Side-chain swaps in an antibody Fv against a putative Bdellovibrio ferredoxin

Target, a putative ferredoxin from Bdellovibrio: MRTNPLQDSDTAKGINFCFTTYRVCLETLNHVQEQGMRFAQTELASLLQLCADTCDLHARMEMVEADFASQAAELCFQICARTTLECEKFPEDPIVLKCADICRKCAEHCRGMAGMTVRVKSSQMSAARF

Starting Fv, heavy and light variable domains: VH: QVQLQESGAEVMKPGASVKISCKATGYSISDFGIEWMKQRPGGGLEYIGEIDLAFDIIYYNEKFKGKATFTADTSSNTAYMQLSSLTSEDSAVYYCARTDGLMQYWGQGTTLTVSS VL: DIELTQSPATLSVTPGDSVSLSCRASQSVSFVLHWYQQKSHEPPRLLIKYASVSLSGIPSRFSGSGSGTDFTLSINSVETEDFGMYFCGQRHGGLLTFGGGTKLEIK

Predicted starting complex, target first:
Amino acid sequence: MRTNPLQDSDTAKGINFCFTTYRVCLETLNHVQEQGMRFAQTELASLLQLCADTCDLHARMEMVEADFASQAAELCFQICARTTLECEKFPEDPIVLKCADICRKCAEHCRGMAGMTVRVKSSQMSAARF
Amino acid sequence: QVQLQESGAEVMKPGASVKISCKATGYSISDFGIEWMKQRPGGGLEYIGEIDLAFDIIYYNEKFKGKATFTADTSSNTAYMQLSSLTSEDSAVYYCARTDGLMQYWGQGTTLTVSS
Amino acid sequence: DIELTQSPATLSVTPGDSVSLSCRASQSVSFVLHWYQQKSHEPPRLLIKYASVSLSGIPSRFSGSGSGTDFTLSINSVETEDFGMYFCGQRHGGLLTFGGGTKLEIK
């Protein structure tokens, strides 16, 4: 008998948080690329892409209760933490700094989403998607 | 000039409730999270949880679910923690802190004494 | 639950000595381990994040090392302002947990 993870409120909130992190990483990657040479000698663009991909993968695996979801969560934890560290090298850039904040939270929660309440304000997080 | 100012010391009776405030100046609490810590006599630190209006996150340490409740008022730029059903185990210093990861700002602490 | 065990509980030194404080995790936390300093009558402050990255304004005599389960905070040539409590902390599943602390005191 399988449970529907979208009906478990803690699991559903964690899945939505991972997709929010995915979206913020891609928006931040776009910002970084628009800055041209400013970030060219850094790992930031590649880490943002890896972090986005890993958050997306982890969330999808949790949605379908796939085998290896715990390994995906561990990878998500490691990459989000490294992405956070790289973002924090640029505290003068408020877009990158806020991305650091969500990646840090994602890293802290990736292995276990229980107990977290996430309510993403659509105007703040999804403005670039419109 | 980022500062977090907590409310003053409280002396409370068992069974009461108390609301501790954390007023931020120098930035908007809409932009960065506020986390709460408990430190009992003897120096041990316990994480209570966080409220982050930027990402609409409220997280409670399981030990404090039902004990602590977080709220925030953006018009006064103040975060609050309410502690309910007080016992002597709640006697401690309570800290608020900003958790942006680059510069961690702490309140001065609020001493709560619960005695009959 | 991840437990953090700090040792020693108390470390008595003379200014100018170099010391190492230990933090051991009950299971791997990778590099995600943080060090806090708390001086008497002050709130804690973050010294070292992610095992080895010093925050801005932290004196260079403080350094962190380790990964996995074993972590060390080193203070090279202790100054009188360094006396106080030192805590390690980590987050797992959103929960921040702290070690029991090491008291650094004057001999």
């Amino acid at each position: 008998m399988r449970t529907n993870p979208l009906q478990d409120s803690d699991t559903a909130k964690g899945i939505n948080f991972c997709f929010t992190t995915y979206r913020v990483c891609l928006e931040t990657l776009n910002h970084v690329q628009e800055q041209g040479m400013r970030f060219a000698q850094t790992e930031l663009a590649s880490l943002l892409q890896l972090c986005a991909d890993t958050c997306d993968l982890h969330a999808r695996m949790e949605m379908v209760e796939a085998d290896f979801a715990s390994q995906a969560a561990e990878l998500c934890f490691q990459i989000c933490a490294r992405t956070t560290l790289e973002c924090e090298k640029f505290p003068e850039d408020p877009i990158v700094l806020k991305c650091a904040d969500i990646c840090r939270k994602c890293a802290e929660h990736c292995r276990g989403m229980a107990g977290m309440t996430v309510r993403v304000k659509s105007s703040q997080m999804s403005a670039a998607r419109f | 000039q980022v500062q977090l100012q907590e409310s003053g010391a409280e002396v409370m009776k068992p069974g009461a409730s108390v609301k501790i405030s954390c007023k931020a100046t120098g930035y908007s609490i809409s932009d960065f999270g506020i986390e709460w810590m408990k430190q009992r006599p003897g120096g041990g630190l316990e994480y209570i949880g966080e409220i982050d209006l930027a990402f609409d996150i409220i997280y409670y340490n399981e030990k404090f679910k039902g004990k602590a409740t977080f709220t925030a008022d953006t018009s006064s730029n103040t975060a609050y923690m309410q502690l309910s059903s007080l016992t002597s185990e709640d006697s401690a210093v309570y800290y608020c802190a900003r958790t942006d990861g680059l510069m961690q700002y702490w309140g001065q602490g609020t001493t709560l004494t619960v005695s009959s | 639950d991840i437990e953090l065990t700090q040792s020693p509980a108390t470390l008595s030194v003379t200014p100018g000595d170099s010391v190492s404080l230990s933090c051991r995790a009950s299971q791997s936390v990778s590099f995600v381990l943080h060090w806090y300093q708390q001086k008497s009558h002050e709130p804690p402050r973050l010294l070292i994040k992610y095992a080895s990255v010093s925050l801005s304004g932290i004196p260079s005599r403080f350094s962190g090392s380790g990964s996995g389960t074993d972590f060390t905070l080193s203070i090279n040539s202790v100054e009188t302002e360094d006396f106080g409590m030192y805590f390690c902390g980590q987050r797992h599943g959103g929960l921040l947990t702290f070690g029991g602390g090491t008291k650094l005191e004057i001999k």

The site is a largely helical surface of the target. It includes the basic residues K98, R104, K105 and R111, the acids E88, D101 and E108, and the nonpolar F17, F77, A81, L85, L97 and I102. Numbering is sequential along each chain; antibody residues are marked heavy or light, and unmarked residues belong to the target. All complexes here are modeled, so structures and binding outcomes alike are predictions, not measurements.

The first design combines heavy E50V and heavy D56N in CDR-H2. Heavy E50 forms a salt bridge with K105 and lies near E108, while heavy D56 has no stable contact. Against the running best, here the starting Fv, the pair is predicted to be far worse. No reliable pose emerges. Losing an acid beside K105 is a plausible cause, though the swaps are not tested separately.

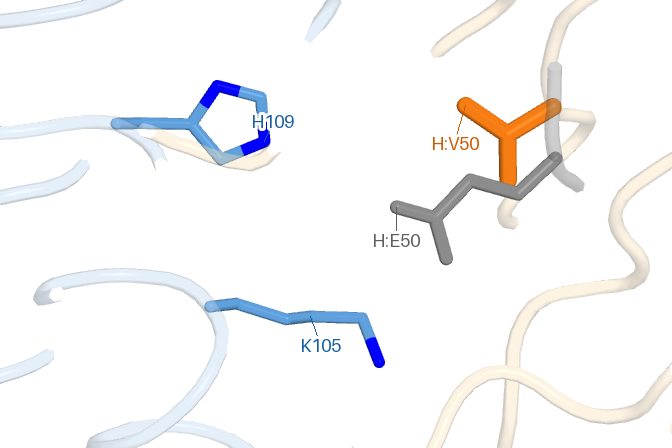
Heavy E50V near K105 and H109, laid onto the earlier pose, with the old side chain gray, the new one orange and target residues blue. The close-ups each come from a single predicted structure, whose polar contacts are dashed; only those that persist from model to model count as bonds in the text.

Heavy I58N replaces a CDR-H2 residue that has no lasting contact with the target. All told, the variant is predicted to bind about as well as the running best. The asparagine finds no partner either, although the pose shifts and light V29 and light R91 gain backbone hydrogen bonds to R111. This side chain probably contributes little, and the swap is not kept.

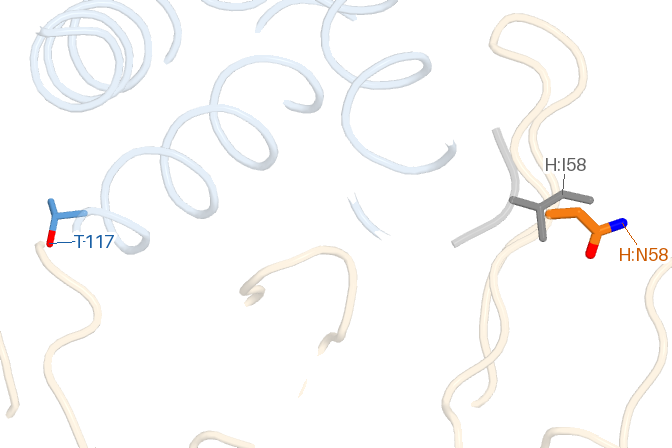
Heavy I58N, shown with T117.

Heavy D100I is paired with light V32S. The CDR-H3 aspartate only grazes E88 and R104, and the CDR-L1 valine packs against F77. The reading here is a probable gain in predicted affinity, and both swaps enter the running best. In a shifted pose, heavy I100 brushes L97, light S32 lies against F77 and R111, and heavy R98 gains a salt bridge with D101 while nearing R104 and K105. Removing an acid near E88 may help, as may a smaller light-chain residue, but the credit cannot be divided.

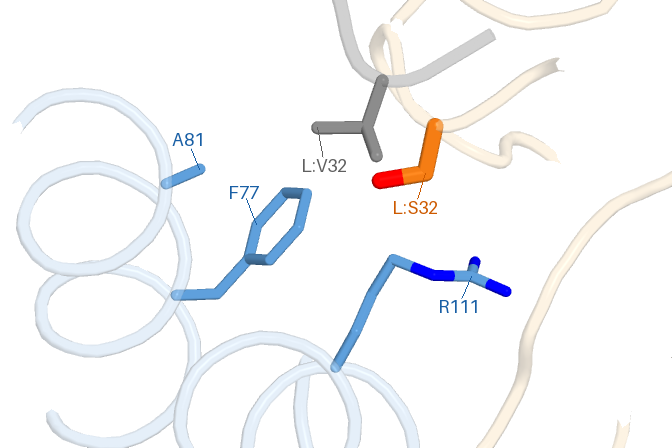
Light V32S with F77, A81 and R111.

The next design carries heavy D52S and light S32R. Heavy D52 makes a salt bridge with K105 close to D101, and light S32 touches F77 and R111. Relative to the running best, the prediction is far worse, and the model cannot place the Fv with confidence. Either swap could be responsible: one removes a partner of K105, and the other brings a long positive side chain toward R111.

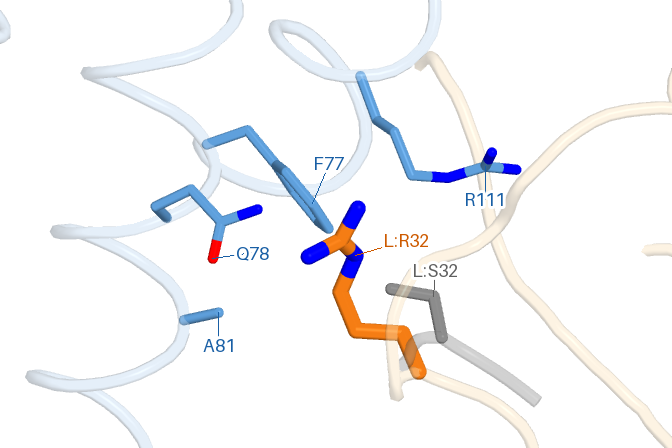
Light S32R laid onto the earlier pose, with F77, Q78, A81 and R111.

Heavy D31W and heavy F55M alter a salt bridge with K98 and packing against I102 and K105, respectively. Overall, the variant is expected to bind no differently. Tryptophan lies against K98 with a backbone hydrogen bond to it, and methionine keeps the phenylalanine's partners while adding F17. New packing may offset the lost charge pair. Neither swap is retained.

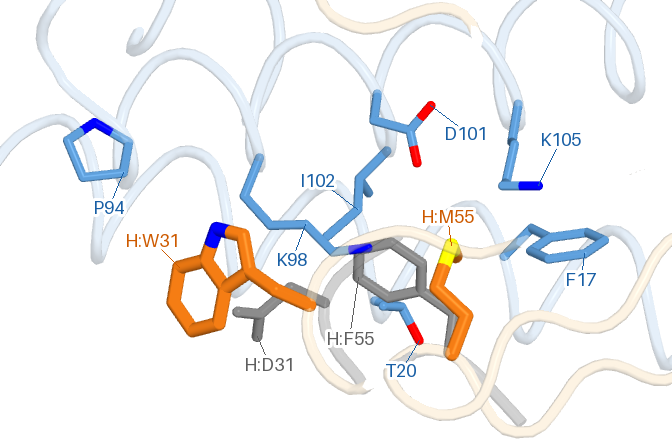
Heavy F55M and heavy D31W among F17, T20, K98, D101, I102 and K105.

Heavy F32I comes with heavy A54T. The phenylalanine rests on L97, K98 and D101, while the alanine just reaches K98. The likely result is a loss in predicted affinity. Isoleucine keeps L97 and D101 but not K98, and threonine only skims K98 and I102. The pose shifts and, despite some new contacts, heavy R98 loses its bridge to D101. The broad aromatic ring may seat this region better, although the threonine could also be at fault.

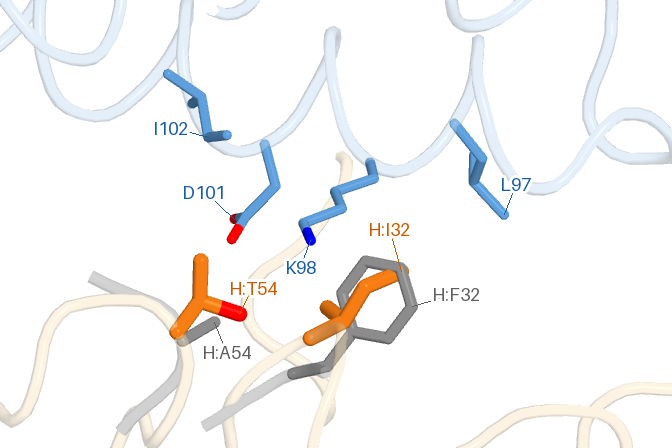
Heavy F32I and heavy A54T with L97, K98, D101 and I102.

Heavy T99E changes a CDR-H3 threonine that has no stable contact in the current pose. Compared with the running best, it is predicted to be better, and it is carried forward. Glutamate packs against R104, while heavy I100 settles on L97 and heavy L102 on E88. A longer, acidic side chain plausibly suits the arginine enough to outweigh the nearby E88, though no salt bridge appears in this model.

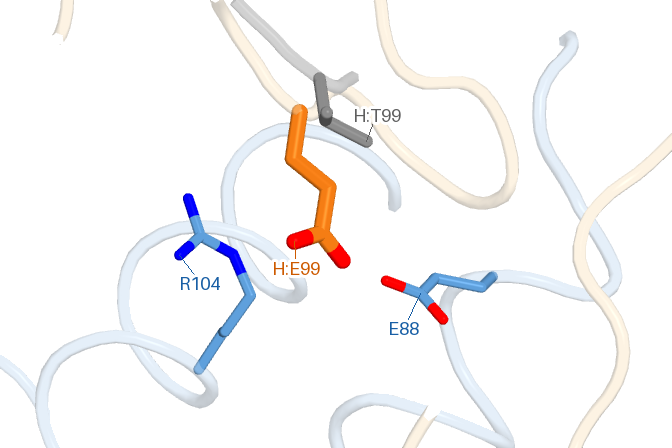
Heavy T99E with E88 and R104.

Heavy I57R is combined with heavy G101Y. The isoleucine packs against F17 and K105, and the glycine lightly touches E88 and L97. Taken together, the swaps are predicted to weaken binding greatly, and no dependable pose is found. Arginine would exchange nonpolar packing for a positive charge beside K105, and tyrosine may crowd CDR-H3; either could suffice.

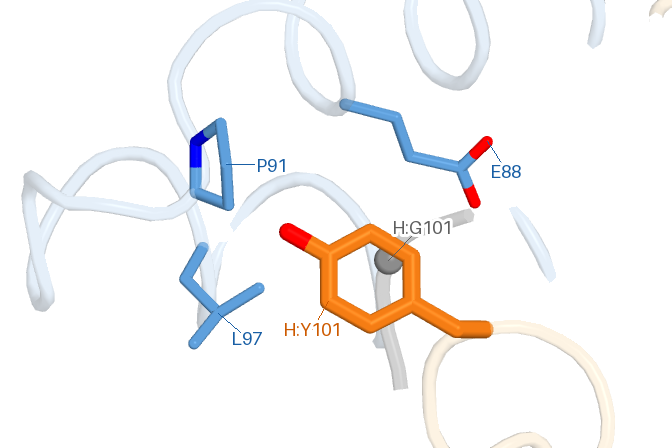
Heavy G101Y with E88, P91 and L97.

Heavy D31E and heavy L102F change the residues that form a salt bridge with K98 and pack against E88, respectively. There is probably no real difference in predicted affinity. Glutamate makes a backbone hydrogen bond to K98 in place of the bridge, and phenylalanine reaches L85 as well as E88. The effects may be small or may cancel, and the running best stands.

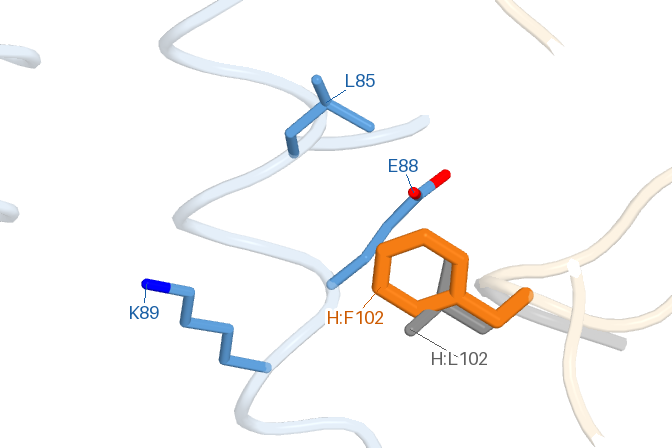
Heavy L102F with L85, E88 and K89.

Heavy G101S adds a small side chain to the glycine that skirts E88 and L97. Set against the running best, it is predicted to be worse. Serine retains only the faint contact with E88. The contacts explain little; the loop may need the backbone freedom of glycine, which would also fit the tyrosine result.

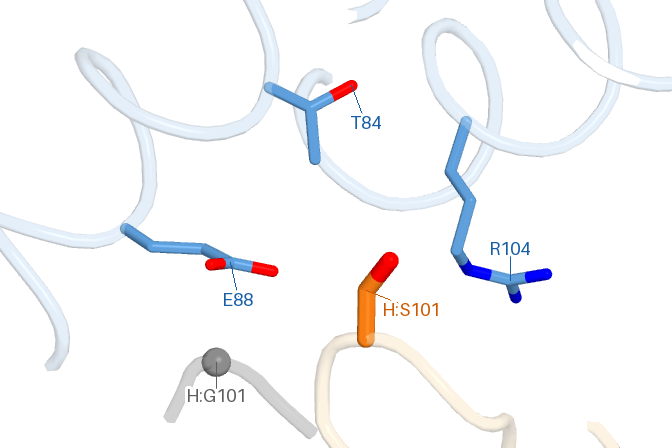
Heavy G101S with T84, E88 and R104, the old binder laid onto the new pose.

Heavy I100L and light S32F replace residues that lie against L97 and F77, respectively. On balance, the variant is predicted to bind more weakly. Leucine touches L97 and D101, and phenylalanine spreads over F77, A81, R104 and A107. Heavy E99 gains a salt bridge with R104 but nears D101, and heavy R98 loses its bridge to D101. The added bulk may disturb these charge pairs, though neither swap is isolated.

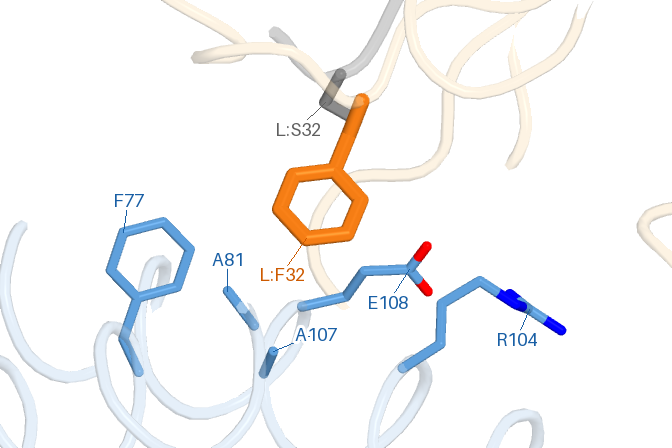
Light S32F with F77, A81, R104, A107 and E108, the old binder laid onto the new pose.

Light K49R is paired with light R91E. The framework lysine forms a salt bridge with E88, and the CDR-L3 arginine forms one with E108 while lying near R104. The reading is a probable loss in modeled affinity. Light R49 keeps the E88 bridge but approaches R104. Light E91 bridges to R104 and makes a backbone hydrogen bond to R111, yet still lies against the acidic E108. The new bridge may not repay the lost one, or light R49 may be repelled by R104.

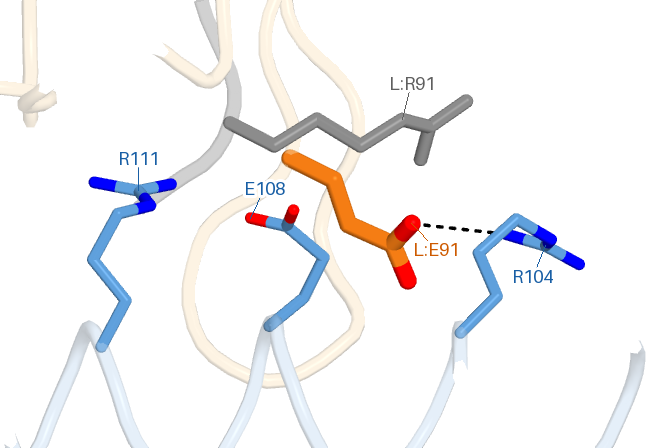
Light R91E with R104, E108 and R111.

Heavy E99T and heavy I100L change neighbors that pack against R104 and L97, respectively. Versus the running best, the design is predicted to be worse. Neither new residue holds a stable contact. This agrees with the earlier gain from heavy E99, and because undoing that gain could explain the loss, the cost of leucine remains uncertain.

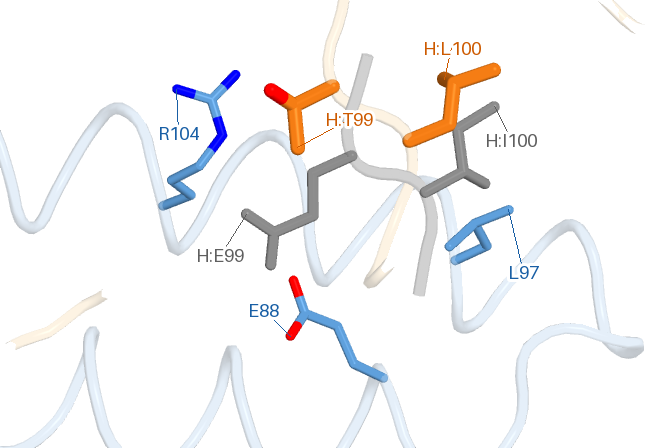
Heavy E99T and heavy I100L with E88, L97 and R104.

Light G93D changes a CDR-L3 glycine whose main chain hydrogen-bonds to that of E108. All told, computed binding is about the same. Aspartate preserves that bond and touches G112, which light H92 leaves. A main-chain contact probably depends little on the side chain, and the swap is set aside.

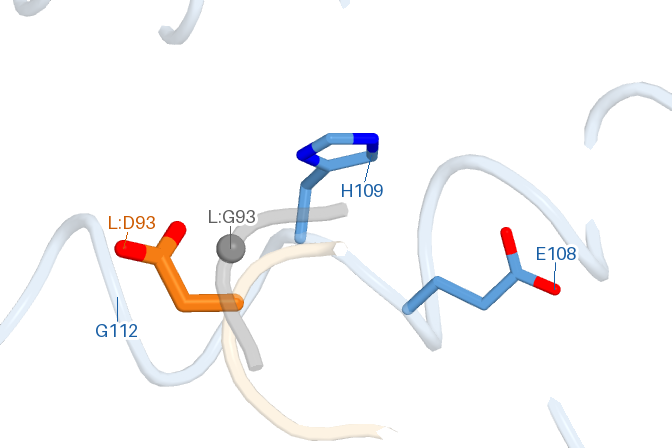
Light G93D with E108, H109 and G112.

Heavy D52E accompanies heavy L102N. The aspartate packs against K105 and forms a salt bridge with it near D101, and the leucine rests on E88. The likely result is a gain in predicted affinity, and both swaps join the running best. Glutamate keeps the aspartate's contacts, while asparagine only grazes E88. Heavy E35 now also bridges to K105, and heavy E50 hydrogen-bonds to H109. The longer acid may let more carboxylates gather around K105, and a polar residue may suit the vicinity of E88, but their shares are unknown.

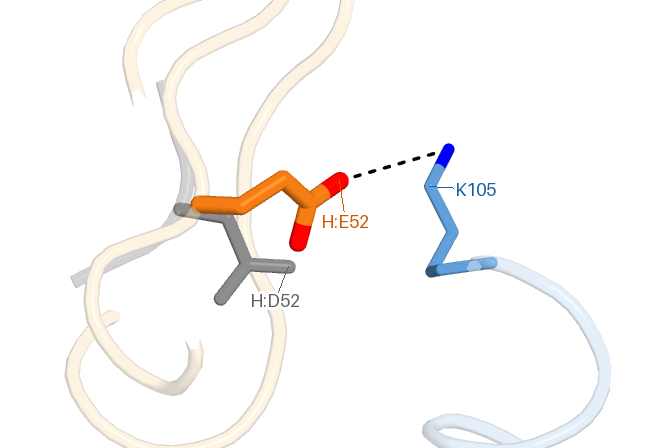
Heavy D52E with K105, the old binder laid onto the new pose.

Heavy G101R replaces the glycine at the edge of E88 and L97. Against the running best, it is predicted to be worse. Arginine packs against L97 without pairing with E88, while heavy F55 loses contact with K105 and heavy I57 with K13. As with serine and perhaps tyrosine, a side chain here seems to unsettle the fit.

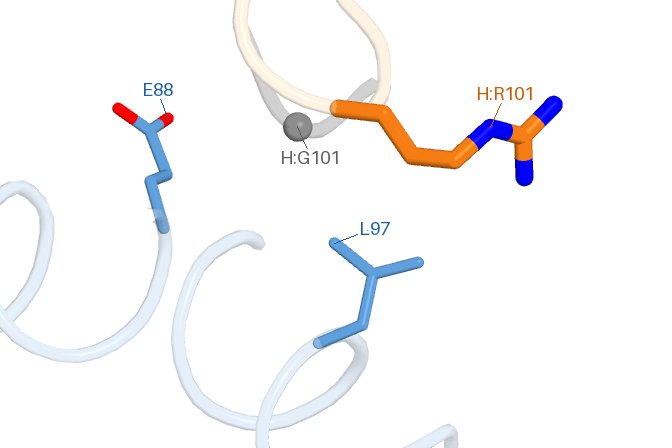
Heavy G101R with E88 and L97.

The overall best design carries heavy D52E, T99E, D100I and L102N, together with light V32S, and is predicted to bind far better than the starting Fv, with a confidently modeled interface.

Final Fv: VH: QVQLQESGAEVMKPGASVKISCKATGYSISDFGIEWMKQRPGGGLEYIGEIELAFDIIYYNEKFKGKATFTADTSSNTAYMQLSSLTSEDSAVYYCAREIGNMQYWGQGTTLTVSS VL: DIELTQSPATLSVTPGDSVSLSCRASQSVSFSLHWYQQKSHEPPRLLIKYASVSLSGIPSRFSGSGSGTDFTLSINSVETEDFGMYFCGQRHGGLLTFGGGTKLEIK

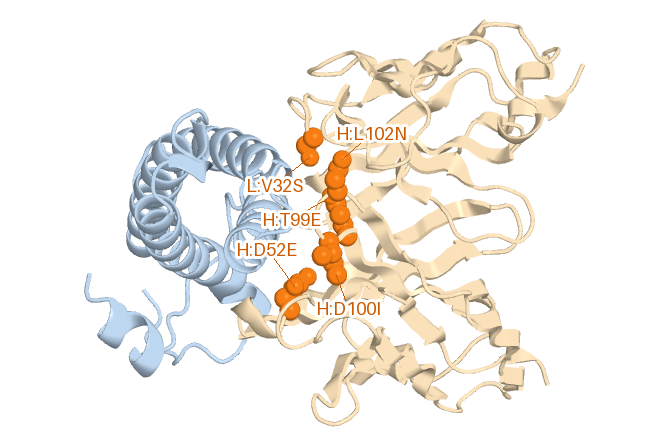
The whole final complex, with the target pale blue, the binder pale orange and side chains that differ from the start as orange spheres.

The predictions favor a binder that matches this mixed surface charge by charge. K105 is met by acids at heavy 35, 50 and 52, and R104 by heavy E99, which forms a salt bridge with it in the final model. The target's acids take basic partners: heavy R98 for D101, light K49 for E88 and light R91 for E108. Nonpolar packing comes from heavy F32 and heavy I100 on L97, heavy F55 and heavy I57 around F17, and light F31 and light Y50 over F77 and A81. Glycine is favored at heavy 101 and a small residue at light 32, while heavy 31, 55, 58 and 102 and light 93 appear more tolerant.

The clearest thing to avoid is a side chain at heavy 101. On the evidence of paired swaps, the predictions also disfavor removing acids around K105, adding bulk at light 32, losing the ring at heavy 32, placing arginine at heavy 57 and reversing the charge at light 91.